The target, a DUF4288 domain-containing protein from Bacillales, has this sequence: MRWEEVREQFPNEWIVCEALKSRSEEGYWLVDEVAVIDRFDDSAVAMKRYYELHREQPYREYGFFHTSREKLELREKWAGVRGPR

The starting design, a 94-residue minibinder, has this sequence: SDEEMDRFVELAKRLKKAEKEGKSDEEILSLFKQAFNAGYSIVKKYGDERLEDQFVDIMIEWLDSLPPELSKKAKKYMLENADDKELVYDIINR

The site spans a target helix bearing Ser43, Ala44, Met47, Lys48, Tyr50, Tyr51, His54 and Arg55, and strands bearing Trp14, Trp29, Phe64, Phe65 and Leu74. Target loops add charged residues, including Glu61, Arg69, Glu76 and Lys77. The binder meets this surface mainly with helices 1 and 3. All structures and outcomes here are computed predictions, not assay measurements.

## Trial 1

Suppose the binder carries Asp90Val. Is it predicted to bind the target more poorly?

Result: No, about as well as before. Neither side chain makes a lasting target contact from this spot in helix 5, so the starting design remains the running best.

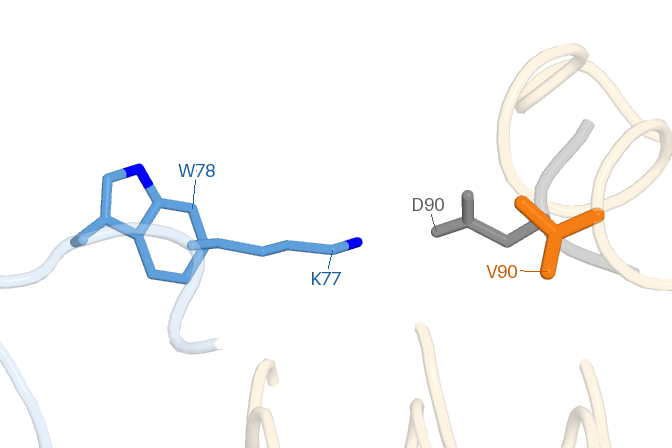
Asp90Val, with the old side chain in gray, the new one in orange, and target Lys77 and Trp78 in blue. Throughout, dashed lines are the polar contacts of just the one model drawn; the discussion ignores those that don't recur across predictions.

## Trial 2

Do Ala12Ile and Asp57Thr improve the modelled fit to the target?

Result: No, predicted binding worsens greatly. In helix 1, Ile12 presses on target Ala44, which alanine only grazes. In helix 3, Thr57 gives up the salt bridge to target Arg69, and hydrogen bonds from binder Glu61 and Trp62 disappear. Either substitution could be responsible.

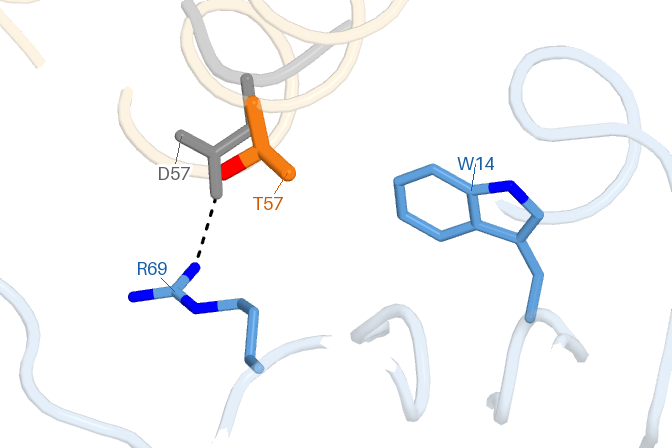
Asp57Thr with target Trp14 and Arg69.

## Trial 3

Is the Glu86His variant predicted to bind better than, worse than or the same as the running best?

Result: About the same. The helix 5 glutamate only brushes target Val81 and histidine finds no stable partner, so little seems to be at stake.

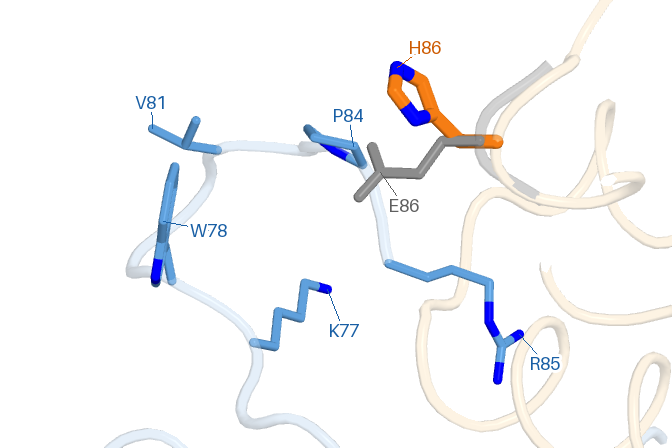
Glu86His with target Lys77, Trp78 and Val81.

## Trial 4

Suppose helix 3 carries Glu52Tyr and Asp53Tyr. Is poorer binding expected?

Result: No, it is about as good as before. Binder position 52 has no lasting contact either way. Tyr53 leaves target Leu74 to lie against Arg75 and Lys77, hydrogen bonding to the latter's backbone, but the exchange brings no clear gain.

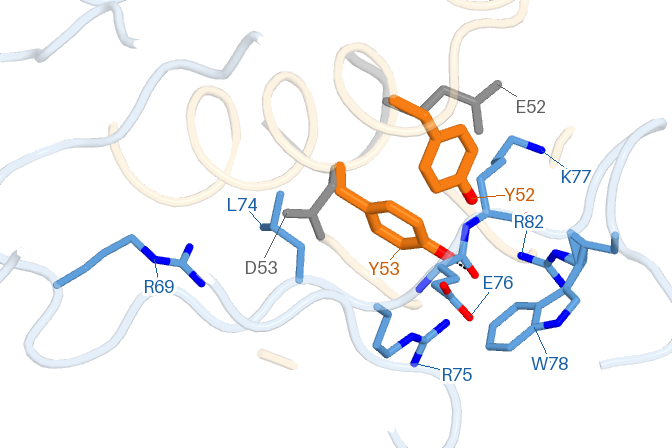
Glu52Tyr and Asp53Tyr with target Leu74, Arg75 and Lys77.

## Trial 5

Do Leu51Gly and Ile58Arg improve complementarity along helix 3?

Result: No, predicted binding is far worse. Both original side chains rest against target Met47 and Phe64, while their replacements hardly reach the target. Glycine removes a hydrophobic side chain and arginine brings charge to a largely nonpolar patch, so both may contribute.

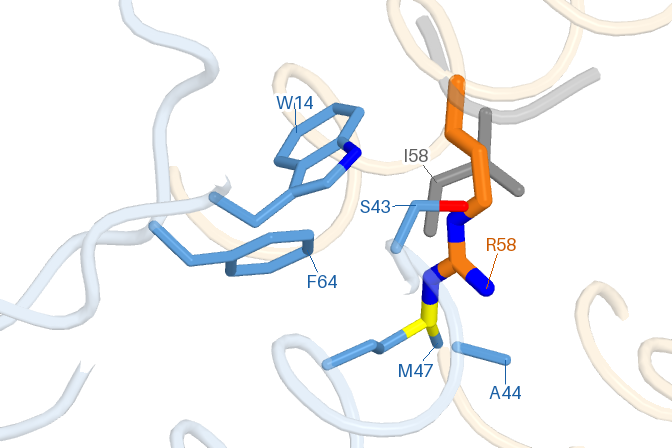
Ile58Arg with target Trp14, Ser43, Met47 and Phe64.

## Trial 6

How does Ala12Leu compare with the running best in predicted binding?

Result: Far worse. The helix 1 alanine just touches target Ala44, and with leucine the binder cannot be placed reliably. Together with trial 2, this suggests there is little room for a larger side chain.

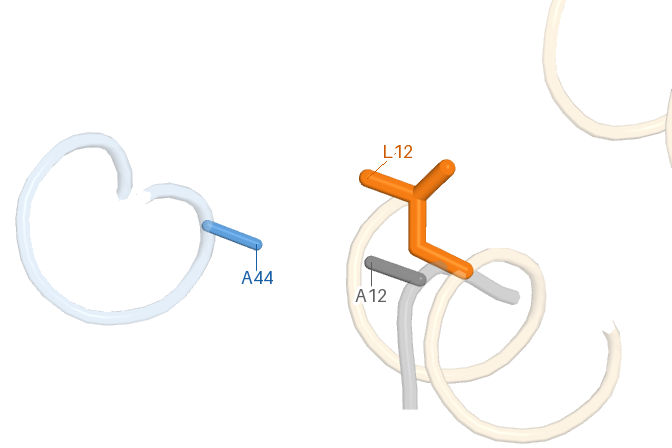
Ala12Leu with target Ala44.

## Trial 7

Suppose Glu49Lys, Arg50Tyr and Asp90Phe are present. Does predicted binding suffer?

Result: No, it stays about level. Binder Lys49 trades a like-charge encounter with target Glu76 for contact with Trp29. Binder Tyr50 replaces the salt bridge to target Glu61 with a hydrogen bond and packs widely, including against target Phe65 and Leu74, which may compensate. Binder position 90 remains unengaged.

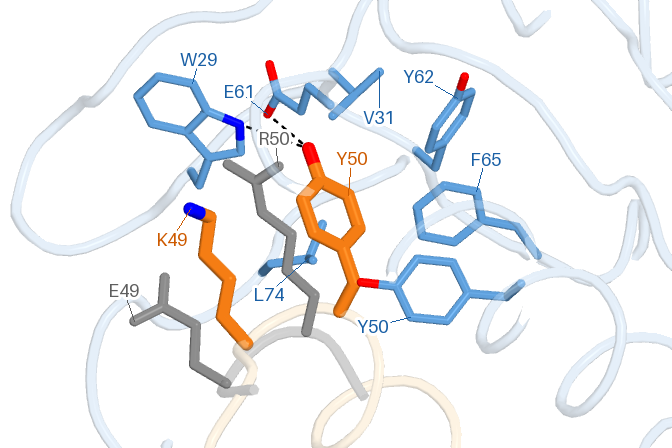
Glu49Lys and Arg50Tyr with target Trp29, Glu61, Phe65 and Leu74.

## Trial 8

Do Met5Tyr in helix 1 and Leu51Tyr in helix 3 improve the interface?

Result: No, predicted binding worsens. Both tyrosines keep their predecessors' partners, including target Met47, but binder Ser1 and Tyr46 lose contacts with target Tyr51, and binder Asp48 loses its hydrogen bond to target Tyr50. The bulkier rings may push these neighbours away.

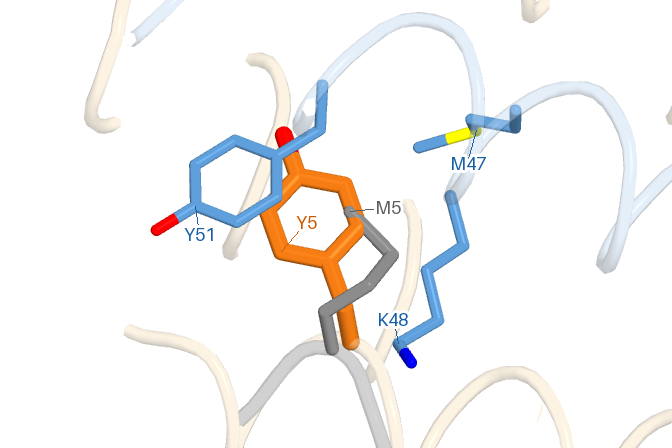
Met5Tyr with target Met47, Lys48 and Tyr51.

## Trial 9

With Glu49Ser, Asp53Ala and Tyr89Glu, is predicted binding better, worse or the same?

Result: Better, and this becomes the running best. Ser49 removes a negative charge beside target Glu76, which now forms a salt bridge with binder Arg50. Ala53 keeps the contact with target Leu74, and binder position 89 has no regular partner. Relief of repulsion is plausible, though no substitution is tested alone.

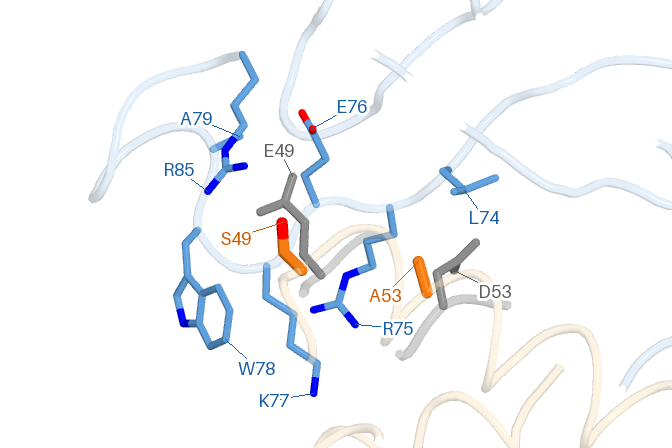
Glu49Ser and Asp53Ala with target Leu74, Glu76 and Lys77.

## Trial 10

Suppose Ser1Thr, Arg50Val and Gln54Leu are added. Is the binder predicted to be poorer?

Result: Yes, much poorer. Thr1 keeps the backbone hydrogen bond to target Tyr51. Val50 loses contact with target Trp29 and the salt bridges to Glu61 and Glu76, while Leu54 retains most packing but cannot hydrogen bond to the target Phe64 backbone. The lost polar contacts may explain the drop.

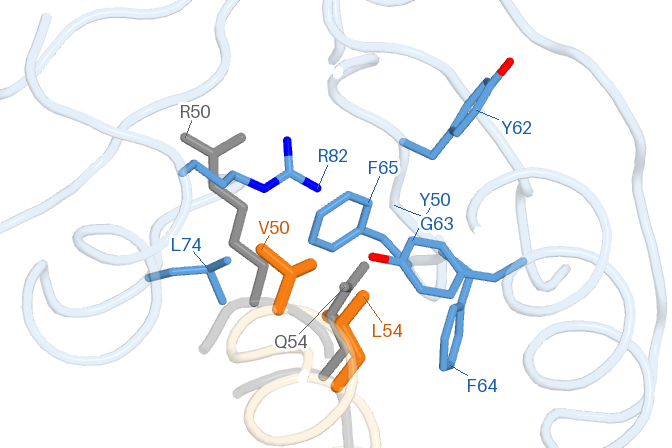
Arg50Val and Gln54Leu with target Tyr50, Phe64 and Phe65.

## Trial 11

Does Ile58His improve complementarity with the target?

Result: No, predicted binding falls sharply. Histidine hydrogen bonds to target Ser43 but abandons Met47 and Phe64, and binder Glu61 loses its bond to target Trp14. A polar contact apparently cannot replace hydrophobic packing here.

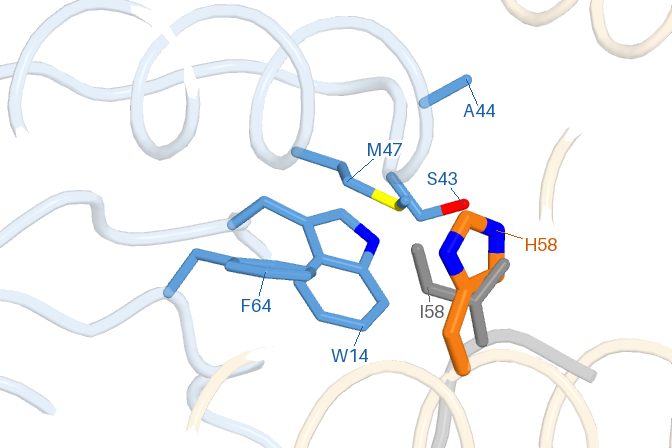
Ile58His with target Ser43, Ala44, Met47 and Phe64.

## Trial 12

Is a variant with Met5Gln, Arg50Lys and Glu52Leu expected to bind better, worse or the same?

Result: Far worse. In the running best, Met5 lies against the target helix, Arg50 pairs with target Glu61 and Glu76, and Glu52 pairs with target Lys77. The variant has no trustworthy placement, so its contacts cannot explain the loss.

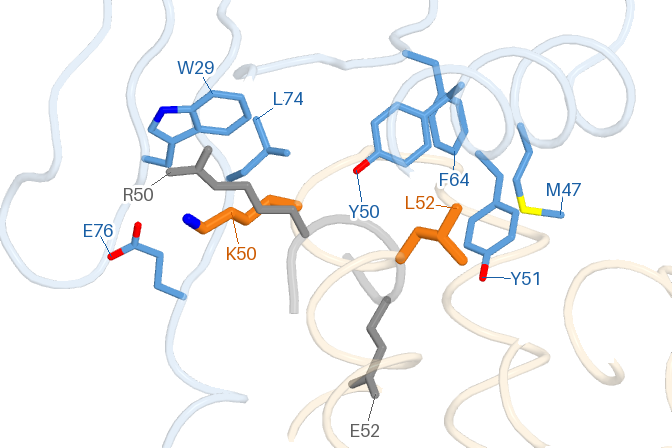
Arg50Lys and Glu52Leu with target Trp29, Tyr50 and Glu76.

## Trial 13

Suppose Ile58Val is present. Is the binder predicted to become poorer?

Result: No, better, and Val58 joins the running best. It keeps contact with target Ser43 and Phe64 and touches Trp14 in place of Met47. Valine stays hydrophobic and branched while being a carbon smaller, which may fit this spot more comfortably.

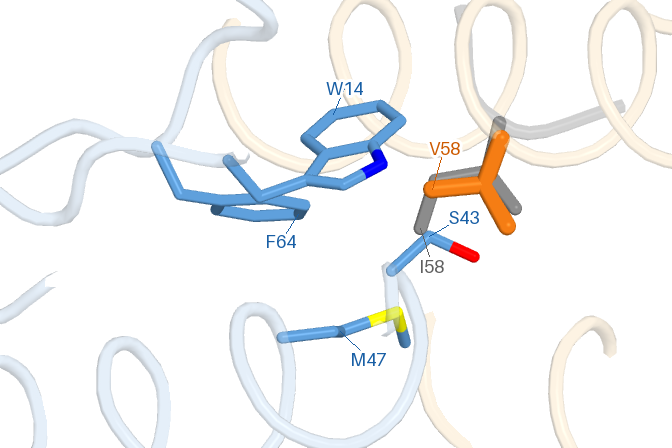
Ile58Val with target Trp14, Ser43, Met47 and Phe64.

## Trial 14

Do Met5Trp and Leu51Ile improve the fit?

Result: No, predicted binding is much worse. Trp5 keeps methionine's partners, but Ile51 loses target Met47 and Phe64, holding only Tyr50. Binder Ser1 also loses its hydrogen bond. Either tryptophan's bulk or isoleucine's different branching could be at fault.

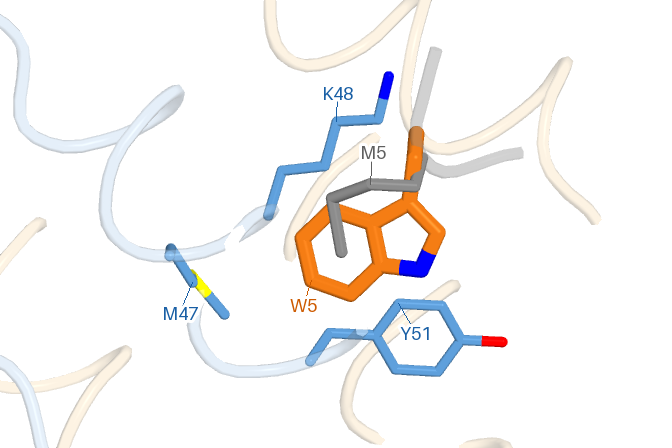
Met5Trp with target Met47, Lys48 and Tyr51.

## Trial 15

Do Gln54Trp and Glu61Gln leave predicted binding better, worse or the same?

Result: About the same, with the binder shifting position. Trp54 loses the bond to the target Phe64 backbone but reaches target Trp29 and Tyr50. Gln61 stays against target Trp14 without hydrogen bonding to it or to Ser43. Broader packing may offset the lost bonds.

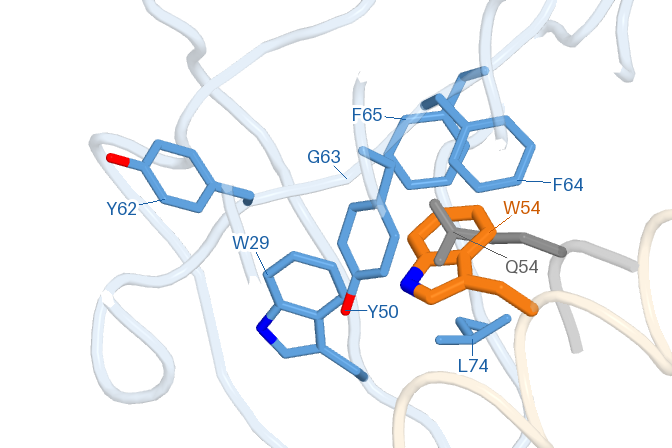
Gln54Trp with target Trp29, Tyr50, Phe64 and Phe65.

## Trial 16

Suppose helix 1 carries Lys16Asn. Is weaker binding predicted?

Result: Yes, the binder is poorer. Both side chains only skim target Asp42, so direct contacts explain little. Losing a positive charge near that aspartate may weaken a longer-range attraction.

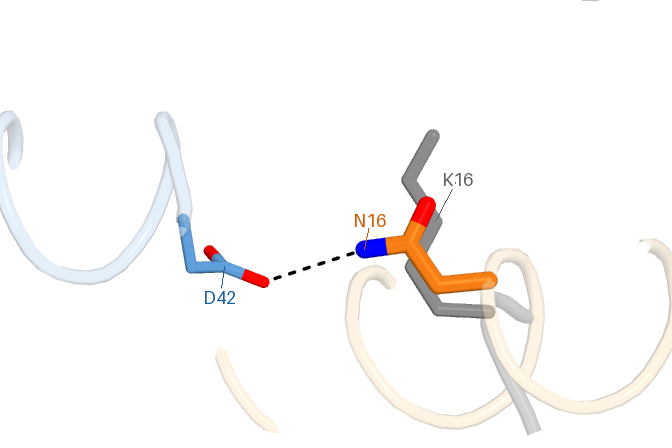
Lys16Asn with target Asp42.

## Trial 17

Do Asp48Glu and Gln54Leu improve complementarity at the interface?

Result: Yes, predicted binding improves, and both enter the running best. In the loop before helix 3, the longer Glu48 hydrogen bonds to target Tyr50 and rests on His54, both only grazed by aspartate. Leu54 gives up a hydrogen bond but nestles among target Tyr50, Phe64, Phe65 and Leu74. Neither earns sole credit, though the drop in trial 10 now seems less likely to stem from Leu54 alone.

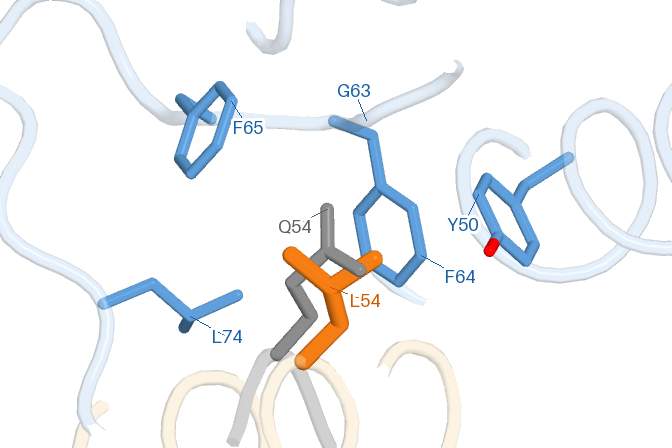
Gln54Leu with target Tyr50, Phe64, Phe65 and Leu74.

## Trial 18

Is Tyr46Glu predicted to be better than, worse than or equal to the running best?

Result: About equal, so it is not kept. This helix 2 position loses its contacts with target His54 and Arg55 but retains Tyr51. A new salt bridge between binder Glu86 and target Lys77 may compensate.

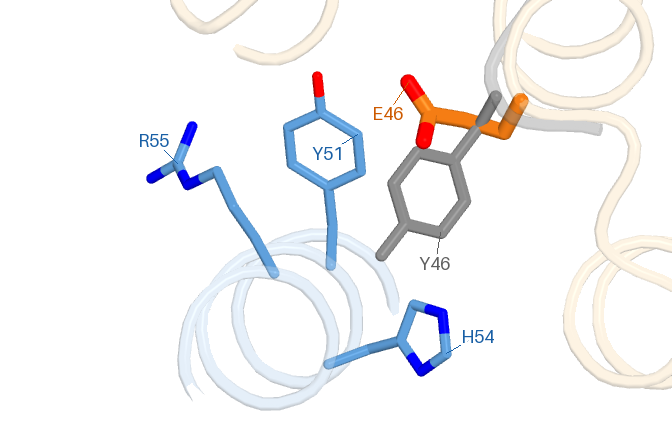
Tyr46Glu with target Tyr51, His54 and Arg55.

## Trial 19

Suppose Arg50Val, Asp57Trp and Glu86Gln are present. Is poorer binding expected?

Result: Yes, far poorer. Val50 and Trp57 give up salt bridges to target Glu61, Glu76 and Arg69, and Gln86 loses target Lys77. Val50 now meets target Tyr51 and His54, and Trp57 meets target Gly83 and Pro84, suggesting that the binder sits differently without its charge pairs.

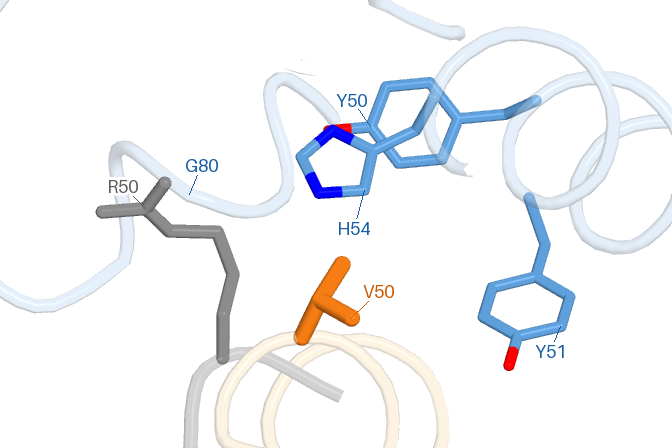
Arg50Val, with the old binder laid onto the new pose, and target Tyr50, Tyr51 and His54.

## The overall best

The design from trial 17 is the overall best: SDEEMDRFVELAKRLKKAEKEGKSDEEILSLFKQAFNAGYSIVKKYGESRLEALFVDVMIEWLDSLPPELSKKAKKYMLENADDKELVEDIINR

It carries Asp48Glu, Glu49Ser, Asp53Ala, Gln54Leu, Ile58Val and Tyr89Glu. It is predicted to bind far better than the starting design, through a confidently modelled interface.

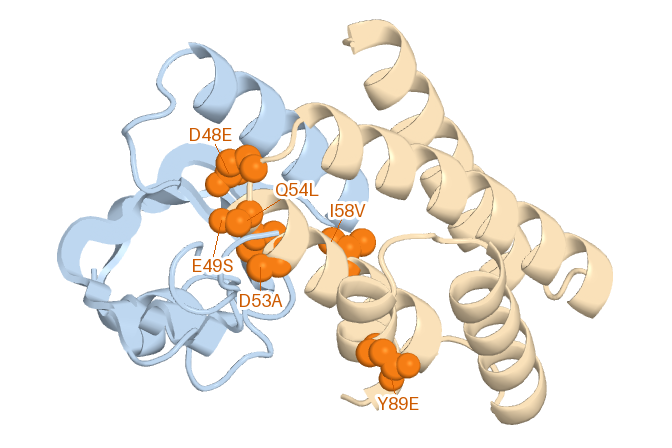
The final complex, with the target pale blue, the binder pale orange and the substituted side chains as orange spheres.

## What does this target want from a binder?

The predictions favor a hydrophobic face on helix 3, with binder Leu51, Leu54 and Val58 covering target Met47, Tyr50, Phe64 and Phe65. Position 58 gives the clearest evidence: valine beats isoleucine, and histidine does far worse. Position 54 seems more accommodating.

Around that core, they favor complementary polar groups: binder Arg50 by target Glu61 and Glu76, Asp57 by target Arg69, Glu48 by target Tyr50, Lys16 near target Asp42, and Glu61 and Trp62 by target Ser43. Small neutral residues at binder positions 49 and 53 do well together, and tyrosine at 50 is tolerated in one combination.

They disfavor enlarging binder Ala12. Every variant that replaces Met5, Leu51 or Asp57, or puts valine at position 50, also does worse, although each carries other substitutions that may share the blame.